# Changing a minibinder against a Flavobacteriales START-like domain

The site on this START-like domain-containing protein from Flavobacteriales posed a mixed chemical problem. Acidic side chains, which are costly to pull out of water without a partner, shared a surface with tryptophan and leucine, which suit nonpolar cover.

Target sequence: MIVMVKFELEYPVKSSVKVLYDSLIDSSKLTEWFCDEITLYDNGKKMEFFWEGSGQLASIVGKKDKQFIRFQWDDDEDDTYFEMRIQIDEITNDVALLITDFAEEDEVEESKMLWDNQIRDLFITLGA

Starting binder sequence: MSRLQRVKERGSAADWLWLMLESTDEEFEEFFRRVPEKAEKLEKIREYRRKAREAYEKGASPQAYFLPVRRARRLYRQ

This is the structural model for those sequences.
Amino acid sequence: MIVMVKFELEYPVKSSVKVLYDSLIDSSKLTEWFCDEITLYDNGKKMEFFWEGSGQLASIVGKKDKQFIRFQWDDDEDDTYFEMRIQIDEITNDVALLITDFAEEDEVEESKMLWDNQIRDLFITLGA
Amino acid sequence: MSRLQRVKERGSAADWLWLMLESTDEEFEEFFRRVPEKAEKLEKIREYRRKAREAYEKGASPQAYFLPVRRARRLYRQ
Repeated sequence: MIVMVKFELEYPVKSSVKVLYDSLIDSSKLTEWFCDEITLYDNGKKMEFFWEGSGQLASIVGKKDKQFIRFQWDDDEDDTYFEMRIQIDEITNDVALLITDFAEEDEVEESKMLWDNQIRDLFITLGA
Repeated sequence: MSRLQRVKERGSAADWLWLMLESTDEEFEEFFRRVPEKAEKLEKIREYRRKAREAYEKGASPQAYFLPVRRARRLYRQ
């Protein structure tokens, strides 16, 4: 039996919502932290992310301006996804980046480590 | 216990990383000879292995090979 575990990561971010969101949706910004290169398909509804020439195709399955973007890997034959969401504290106005992803139970810790590394690179590009 | 037997009995993420990235082609093919009931999945898993090894041998970031390894493991376990 295959069981996919949904997990979330929260990263405090010292950035405006607009600047942060642009870094999540703009292919030219994503190549500064998430991957090496991106090819767009289907009028930008699909992105192929490359690491060292190895491509991974994803579809944008949801987005809302300055709030979130959700991707689904095209090669995955299930309903899992990964999502990058901006959260604003109603009282303090602190900005956070919330990552939602899925992995098998014994893959979750490594998946979190990969996200930590990528988000560290994101923060470098933001000057945070 | 042999590494092939460990992959068969446990099939952990680490076991699959070894099978896909570090094993020889002969070890990989022997693994599948021991599980003929998975034969219909073998061609796709070979494809994932080729993709993962290309990235791994170039010294690419783990993101480049982690996904195809994970996909092979999930396909095998379906």

Every structure and binding outcome here came from prediction rather than measurement.

In the starting design, the first running best, helix 5 supplied most of the interface. Its early residues lay against target W51 and L114, while its arginines R70, R71, R73, R74 and R77 faced mostly acidic surroundings.

## Mutant 1: A13E, K51M, L67V

The complex bearing A13E, K51M and L67V was predicted to be looser than with the running best. Binder A13 had hydrogen-bonded through its backbone to target D106, binder K51 to the target G55 backbone, and binder L67 had touched target Q56 and W73. No reliable pose emerged. Glutamate beside aspartate suggested repulsion, but no change was isolated.

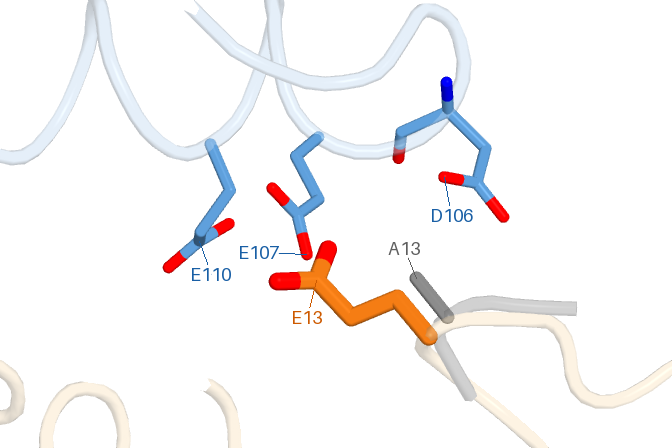
A13E near target D106, E107 and E110, with the old side chain gray, the new one orange and target residues blue. The close-ups each come from a single predicted structure, whose polar contacts are dashed; only those that persist from model to model count as bonds in the text.

## Mutant 2: L67Q, R74Y

Following L67Q and R74Y, the target was expected to be bound worse than by the running best. Binder R74 had touched target M4 and formed salt bridges with D76 and D78. The pose was uncertain, but losing that charge or making L67 polar could each have hurt.

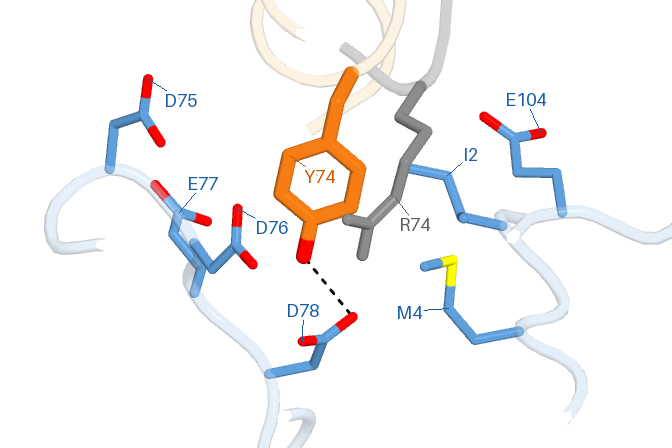
R74Y near target M4, D76, D78 and E104.

## Mutant 3: R73A

For the binder carrying R73A, predicted association was strongly disfavored relative to the running best. R73 had formed salt bridges with target E104, D106 and E107, and the mutant had no dependable placement. This lone change suggested that the acidic cluster needed a long, positive partner.

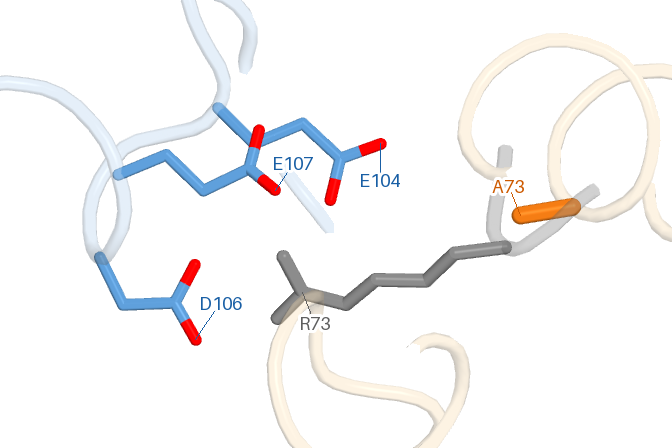
R73A beside target E104, D106 and E107.

## Mutant 4: K51V, R73N

With K51V and R73N, the modelled complex was much looser than with the running best. Its geometry remained unresolved. Valine could not reproduce lysine's hydrogen bond to target G55, and short, neutral asparagine probably left the acidic cluster uncompensated, as alanine had.

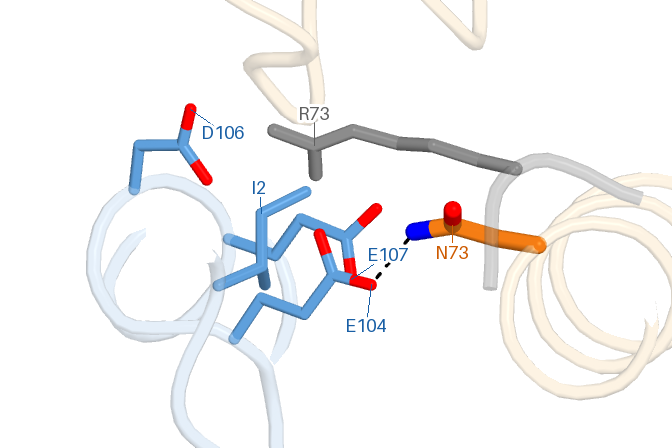
R73N beside target I2, E104, D106 and E107.

## Mutant 5: R70G, R71E, R74Q

After R70G, R71E and R74Q, predicted binding was far worse than for the running best. These arginines had supplied hydrogen bonds to target Q56 and the F102 backbone, plus salt bridges to D75, D76 and D78. No trustworthy pose remained. Lost positive charge and a helix-weakening glycine were both plausible causes.

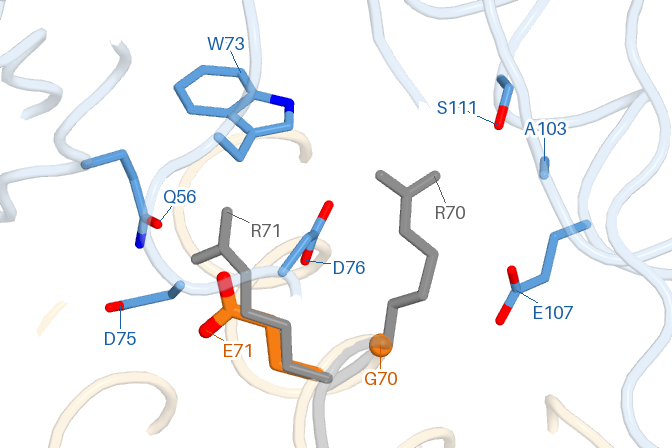
R70G and R71E laid onto the earlier pose, near target Q56, D75, D76 and E107.

## Mutant 6: K51T, R70I

With K51T and R70I, computed association was on par with the running best, which was retained. Binder T51 touched target S54 in place of the bond to G55. I70 kept contact with target E107 but lost the bond to F102. A new hydrogen bond from binder Y48 to target D75 may have compensated.

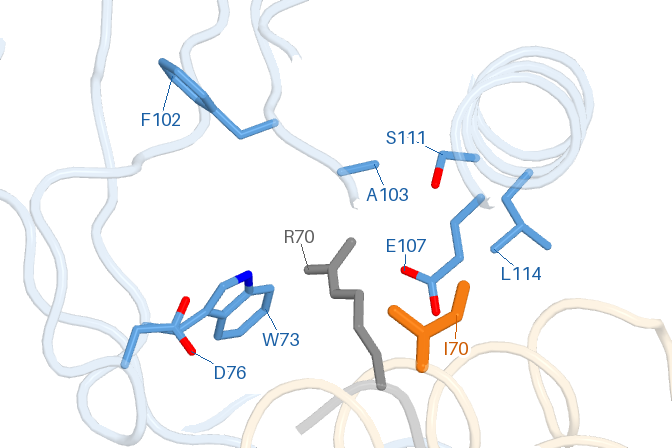
R70I near target F102, E107 and S111.

## Mutant 7: L67E, R73M, R74K

The complex bearing L67E, R73M and R74K was predicted to be far looser than with the running best. It could not be placed with confidence. Methionine lacked R73's charge, and glutamate put an acid where leucine had met target W73. Keeping a positive charge at binder position 74 was apparently not enough.

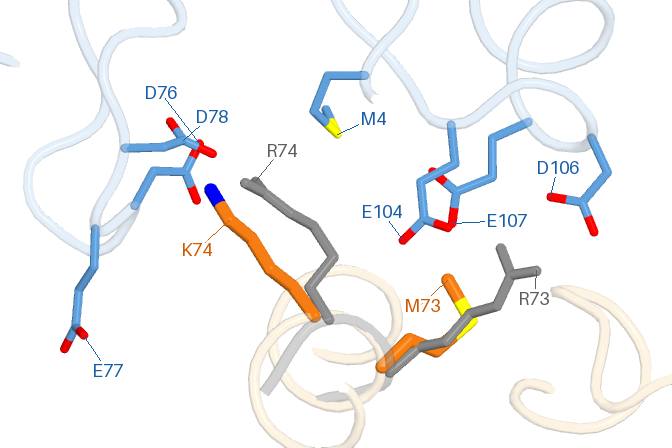
R74K and R73M laid onto the earlier pose, near target D76, D78, E104, D106 and E107.

## Mutant 8: Q63A, A64Y, R71L

Following Q63A, A64Y and R71L, the target was expected to be bound about as well as by the running best, which stayed. The pose shifted. Binder A63 kept target W51 but lost L114 and Q118, and binder L71 touched target Q56 without the former salt bridges. Y64 perhaps offset this by meeting target W51 and E52 and hydrogen-bonding to D36.

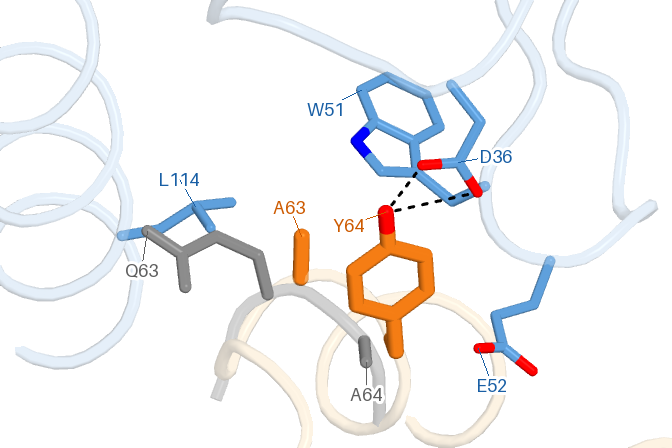
A64Y and Q63A near target D36, W51, E52 and L114, with the old binder laid onto the new pose.

## Mutant 9: F66A

For the binder carrying F66A, predicted association was strongly favored over the running best, and the change was kept. Phenylalanine had rested against target E107, E110 and L114, whereas alanine made no lasting contact. Binder R70 traded its bond to target F102 for a salt bridge with E107 and a hydrogen bond to S111. The ring had plausibly shielded carboxylates from water and from arginine.

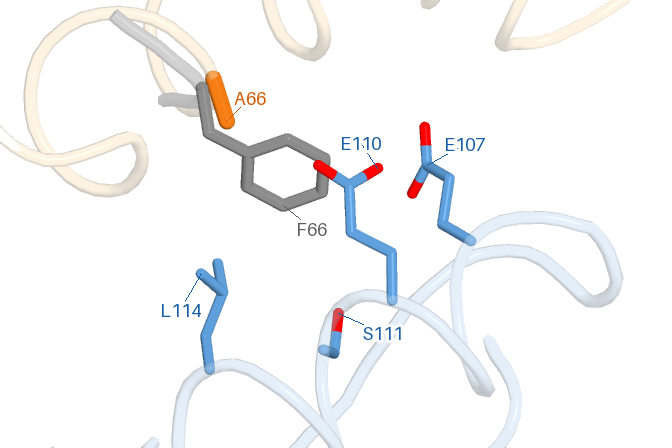
F66A near target E107, E110, S111 and L114.

## Mutant 10: Q5E, R6A

With Q5E and R6A, the modelled complex was tighter than with the running best, and both were carried forward. Neither helix 1 position held a target contact before or after, so contacts did not explain the gain.

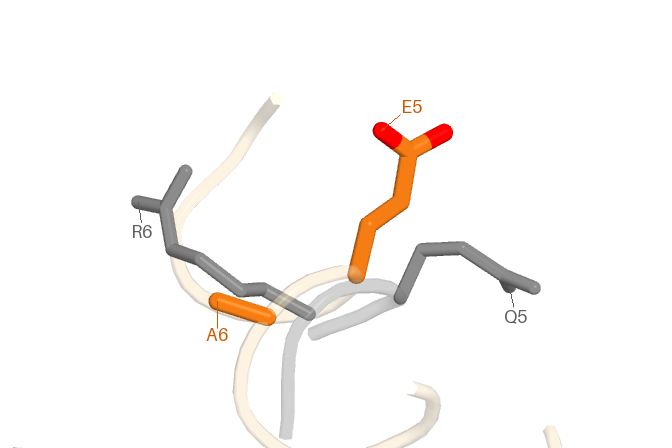
Q5E and R6A, with no target residue close enough to draw.

## Mutant 11: K44E, R53K

After K44E and R53K, predicted binding was far worse than for the running best. These helix 4 positions lacked persistent target contacts in either design. Charge reversal may have repelled the acidic target at a distance, but the contacts offered no explanation.

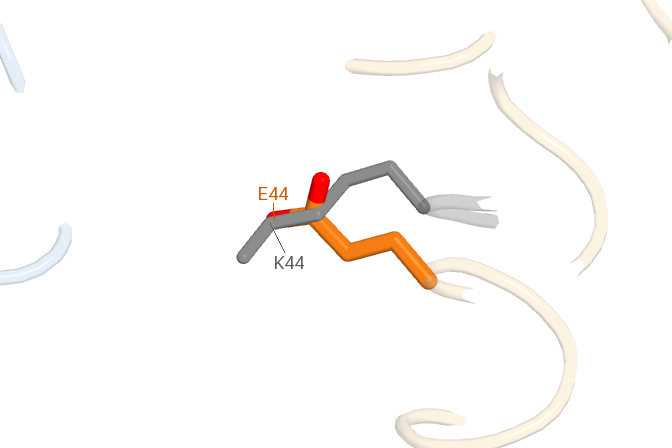
K44E, with no target residue within drawing range.

## Mutant 12: R70Q

With R70Q, computed association was disfavored relative to the running best. Glutamine still touched target E107 but lost the salt bridges to E107 and E110 and the hydrogen bond to S111. Isoleucine had been tolerated in mutant 6, so arginine may have gained its value only after F66A.

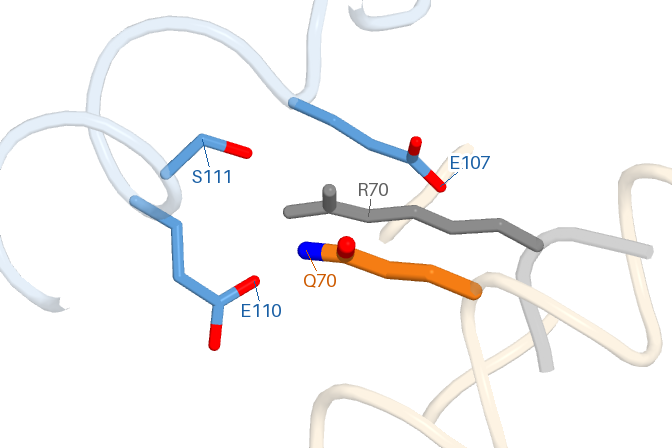
R70Q beside target E107, E110 and S111.

## Mutant 13: A60G, Q63H

The complex bearing A60G and Q63H was predicted to be much looser than with the running best. Binder A60 had covered target W51 and E52, while glycine only grazed E52. H63 kept target W51 and added L114 and a hydrogen bond to Q118, but binder R70 lost its salt bridge to target E107. The losses may have outweighed the additions.

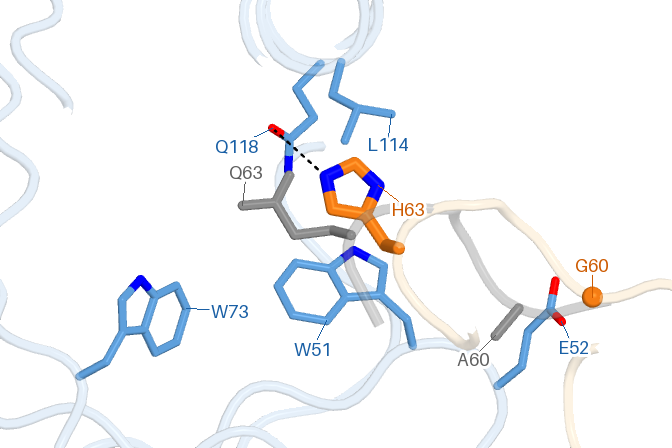
Q63H and A60G near target W51, E52, L114 and Q118.

## Mutant 14: P62L, R73Y

Following P62L and R73Y, the target was expected to be bound far worse than by the running best. Binder P62 had touched target L114, and no credible pose survived. Tyrosine could not supply R73's salt bridges, a likely cause, although P62L may have contributed.

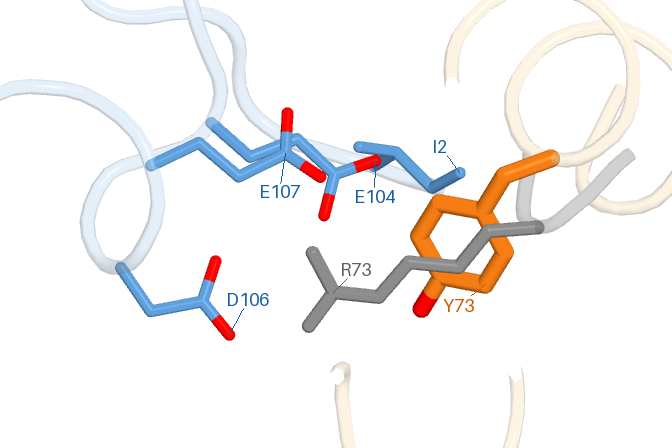
R73Y beside target I2, E104, D106 and E107.

## Mutant 15: A64L

For the binder carrying A64L, predicted association was strongly disfavored relative to the running best. Alanine had sat against target W51, and the mutant's placement was uncertain. Leucine may have fitted this pose poorly. The larger tyrosine had been tolerated, but with other changes and a shifted pose.

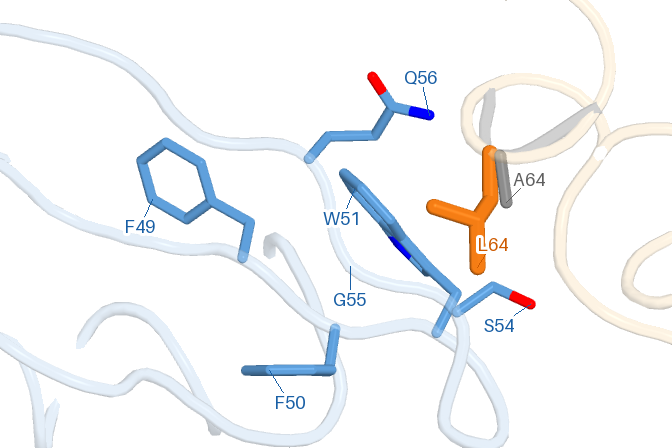
A64L laid onto the earlier pose, near target W51, S54 and Q56.

## Mutant 16: S23A, F32L, S61G

With S23A, F32L and S61G, the modelled complex was far looser than with the running best. Glycine lost serine's contact with target W51, and binder R74 switched from target E104 and E107 to D76 and D78. Binder positions 23 and 32 held no regular target contact, though altered internal packing remained possible.

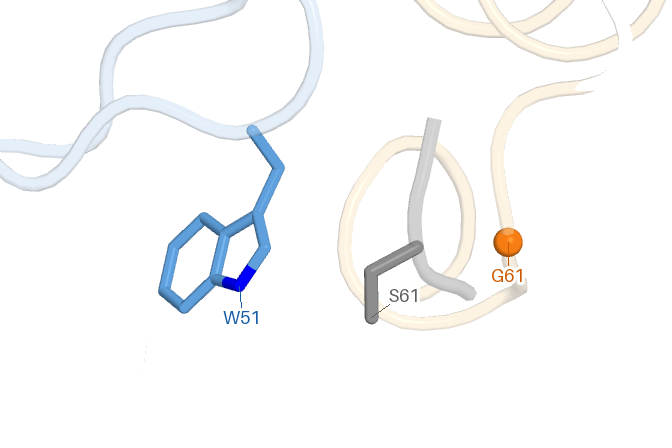
S61G beside target W51.

## Mutant 17: R53K, R71Q, L75A

After R53K, R71Q and L75A, predicted binding was better than for the running best, and all were kept. R71 had engaged target Q56, D75 and D76, whereas glutamine merely brushed G55. Binder positions 53 and 75 had no stable target contacts before or after. The pose shifted, pairing binder K58 with target E52 and hydrogen-bonding binder Q63 to the target L114 backbone. This reseating may have helped, but no single change could be credited.

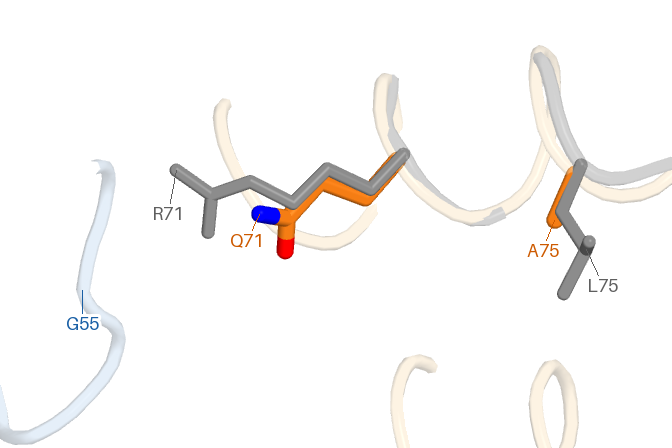
R71Q and L75A with target G55, the old binder laid onto the new pose.

## Mutant 18: E22N, K58N, Q63A

With E22N, K58N and Q63A, computed association was strongly disfavored relative to the running best. No clear pose emerged. Binder E22 had lacked a steady partner, but K58 had paired with target E52, and Q63 had met target W51, L114 and Q118. Q63A had been tolerated in mutant 8, so the altered pose or the accompanying changes probably mattered.

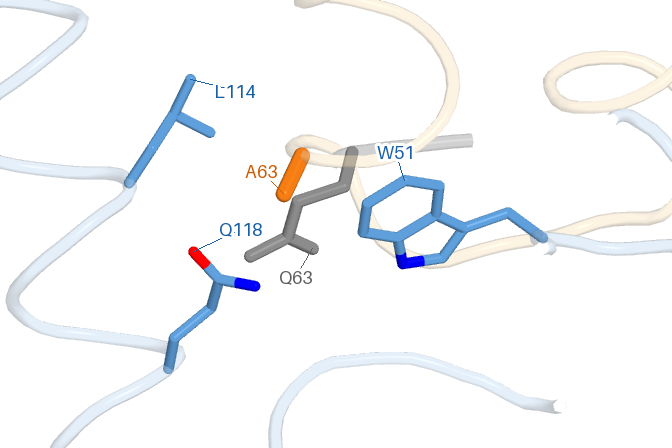
Q63A near target W51, L114 and Q118.

## The resulting design

Mutant 17 was the overall best, predicted to bind far better than the start, with a confidently modelled interface. It carried Q5E, R6A, R53K, F66A, R71Q and L75A.

Final binder sequence: MSRLEAVKERGSAADWLWLMLESTDEEFEEFFRRVPEKAEKLEKIREYRRKAKEAYEKGASPQAYALPVRQARRAYRQ

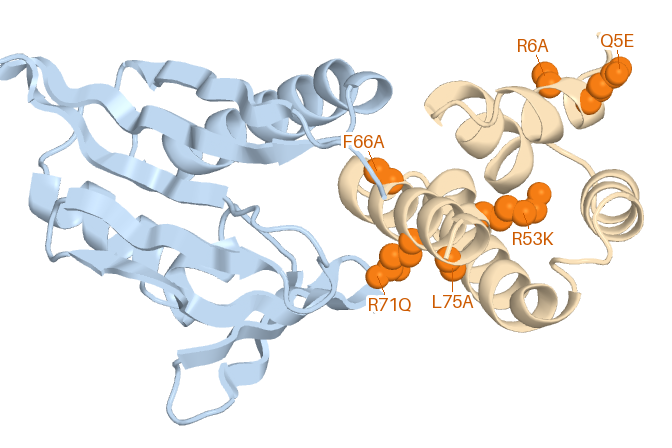
The whole final complex, with the target pale blue, the binder pale orange and side chains differing from the start as orange spheres.

## What this target wanted

The predictions favored long, positive side chains facing target E104, D106, E107 and E110. Binder R73 had the clearest support, since every mutant lacking it fared far worse. R70 mattered once position 66 was small, and R74 and R77 completed the network. Positive charge was not needed everywhere, as R71 proved replaceable.

Around target W51, E52 and L114, the favored binder had small alanines at 60 and 64, hydrogen-bonding glutamine at 63, nonpolar leucine at 67 and lysine at 58, although only position 64 was tested alone. The predictions argued against a neutral residue at 73, phenylalanine at 66 and leucine at 64, and more tentatively against glycine at 60 or 61.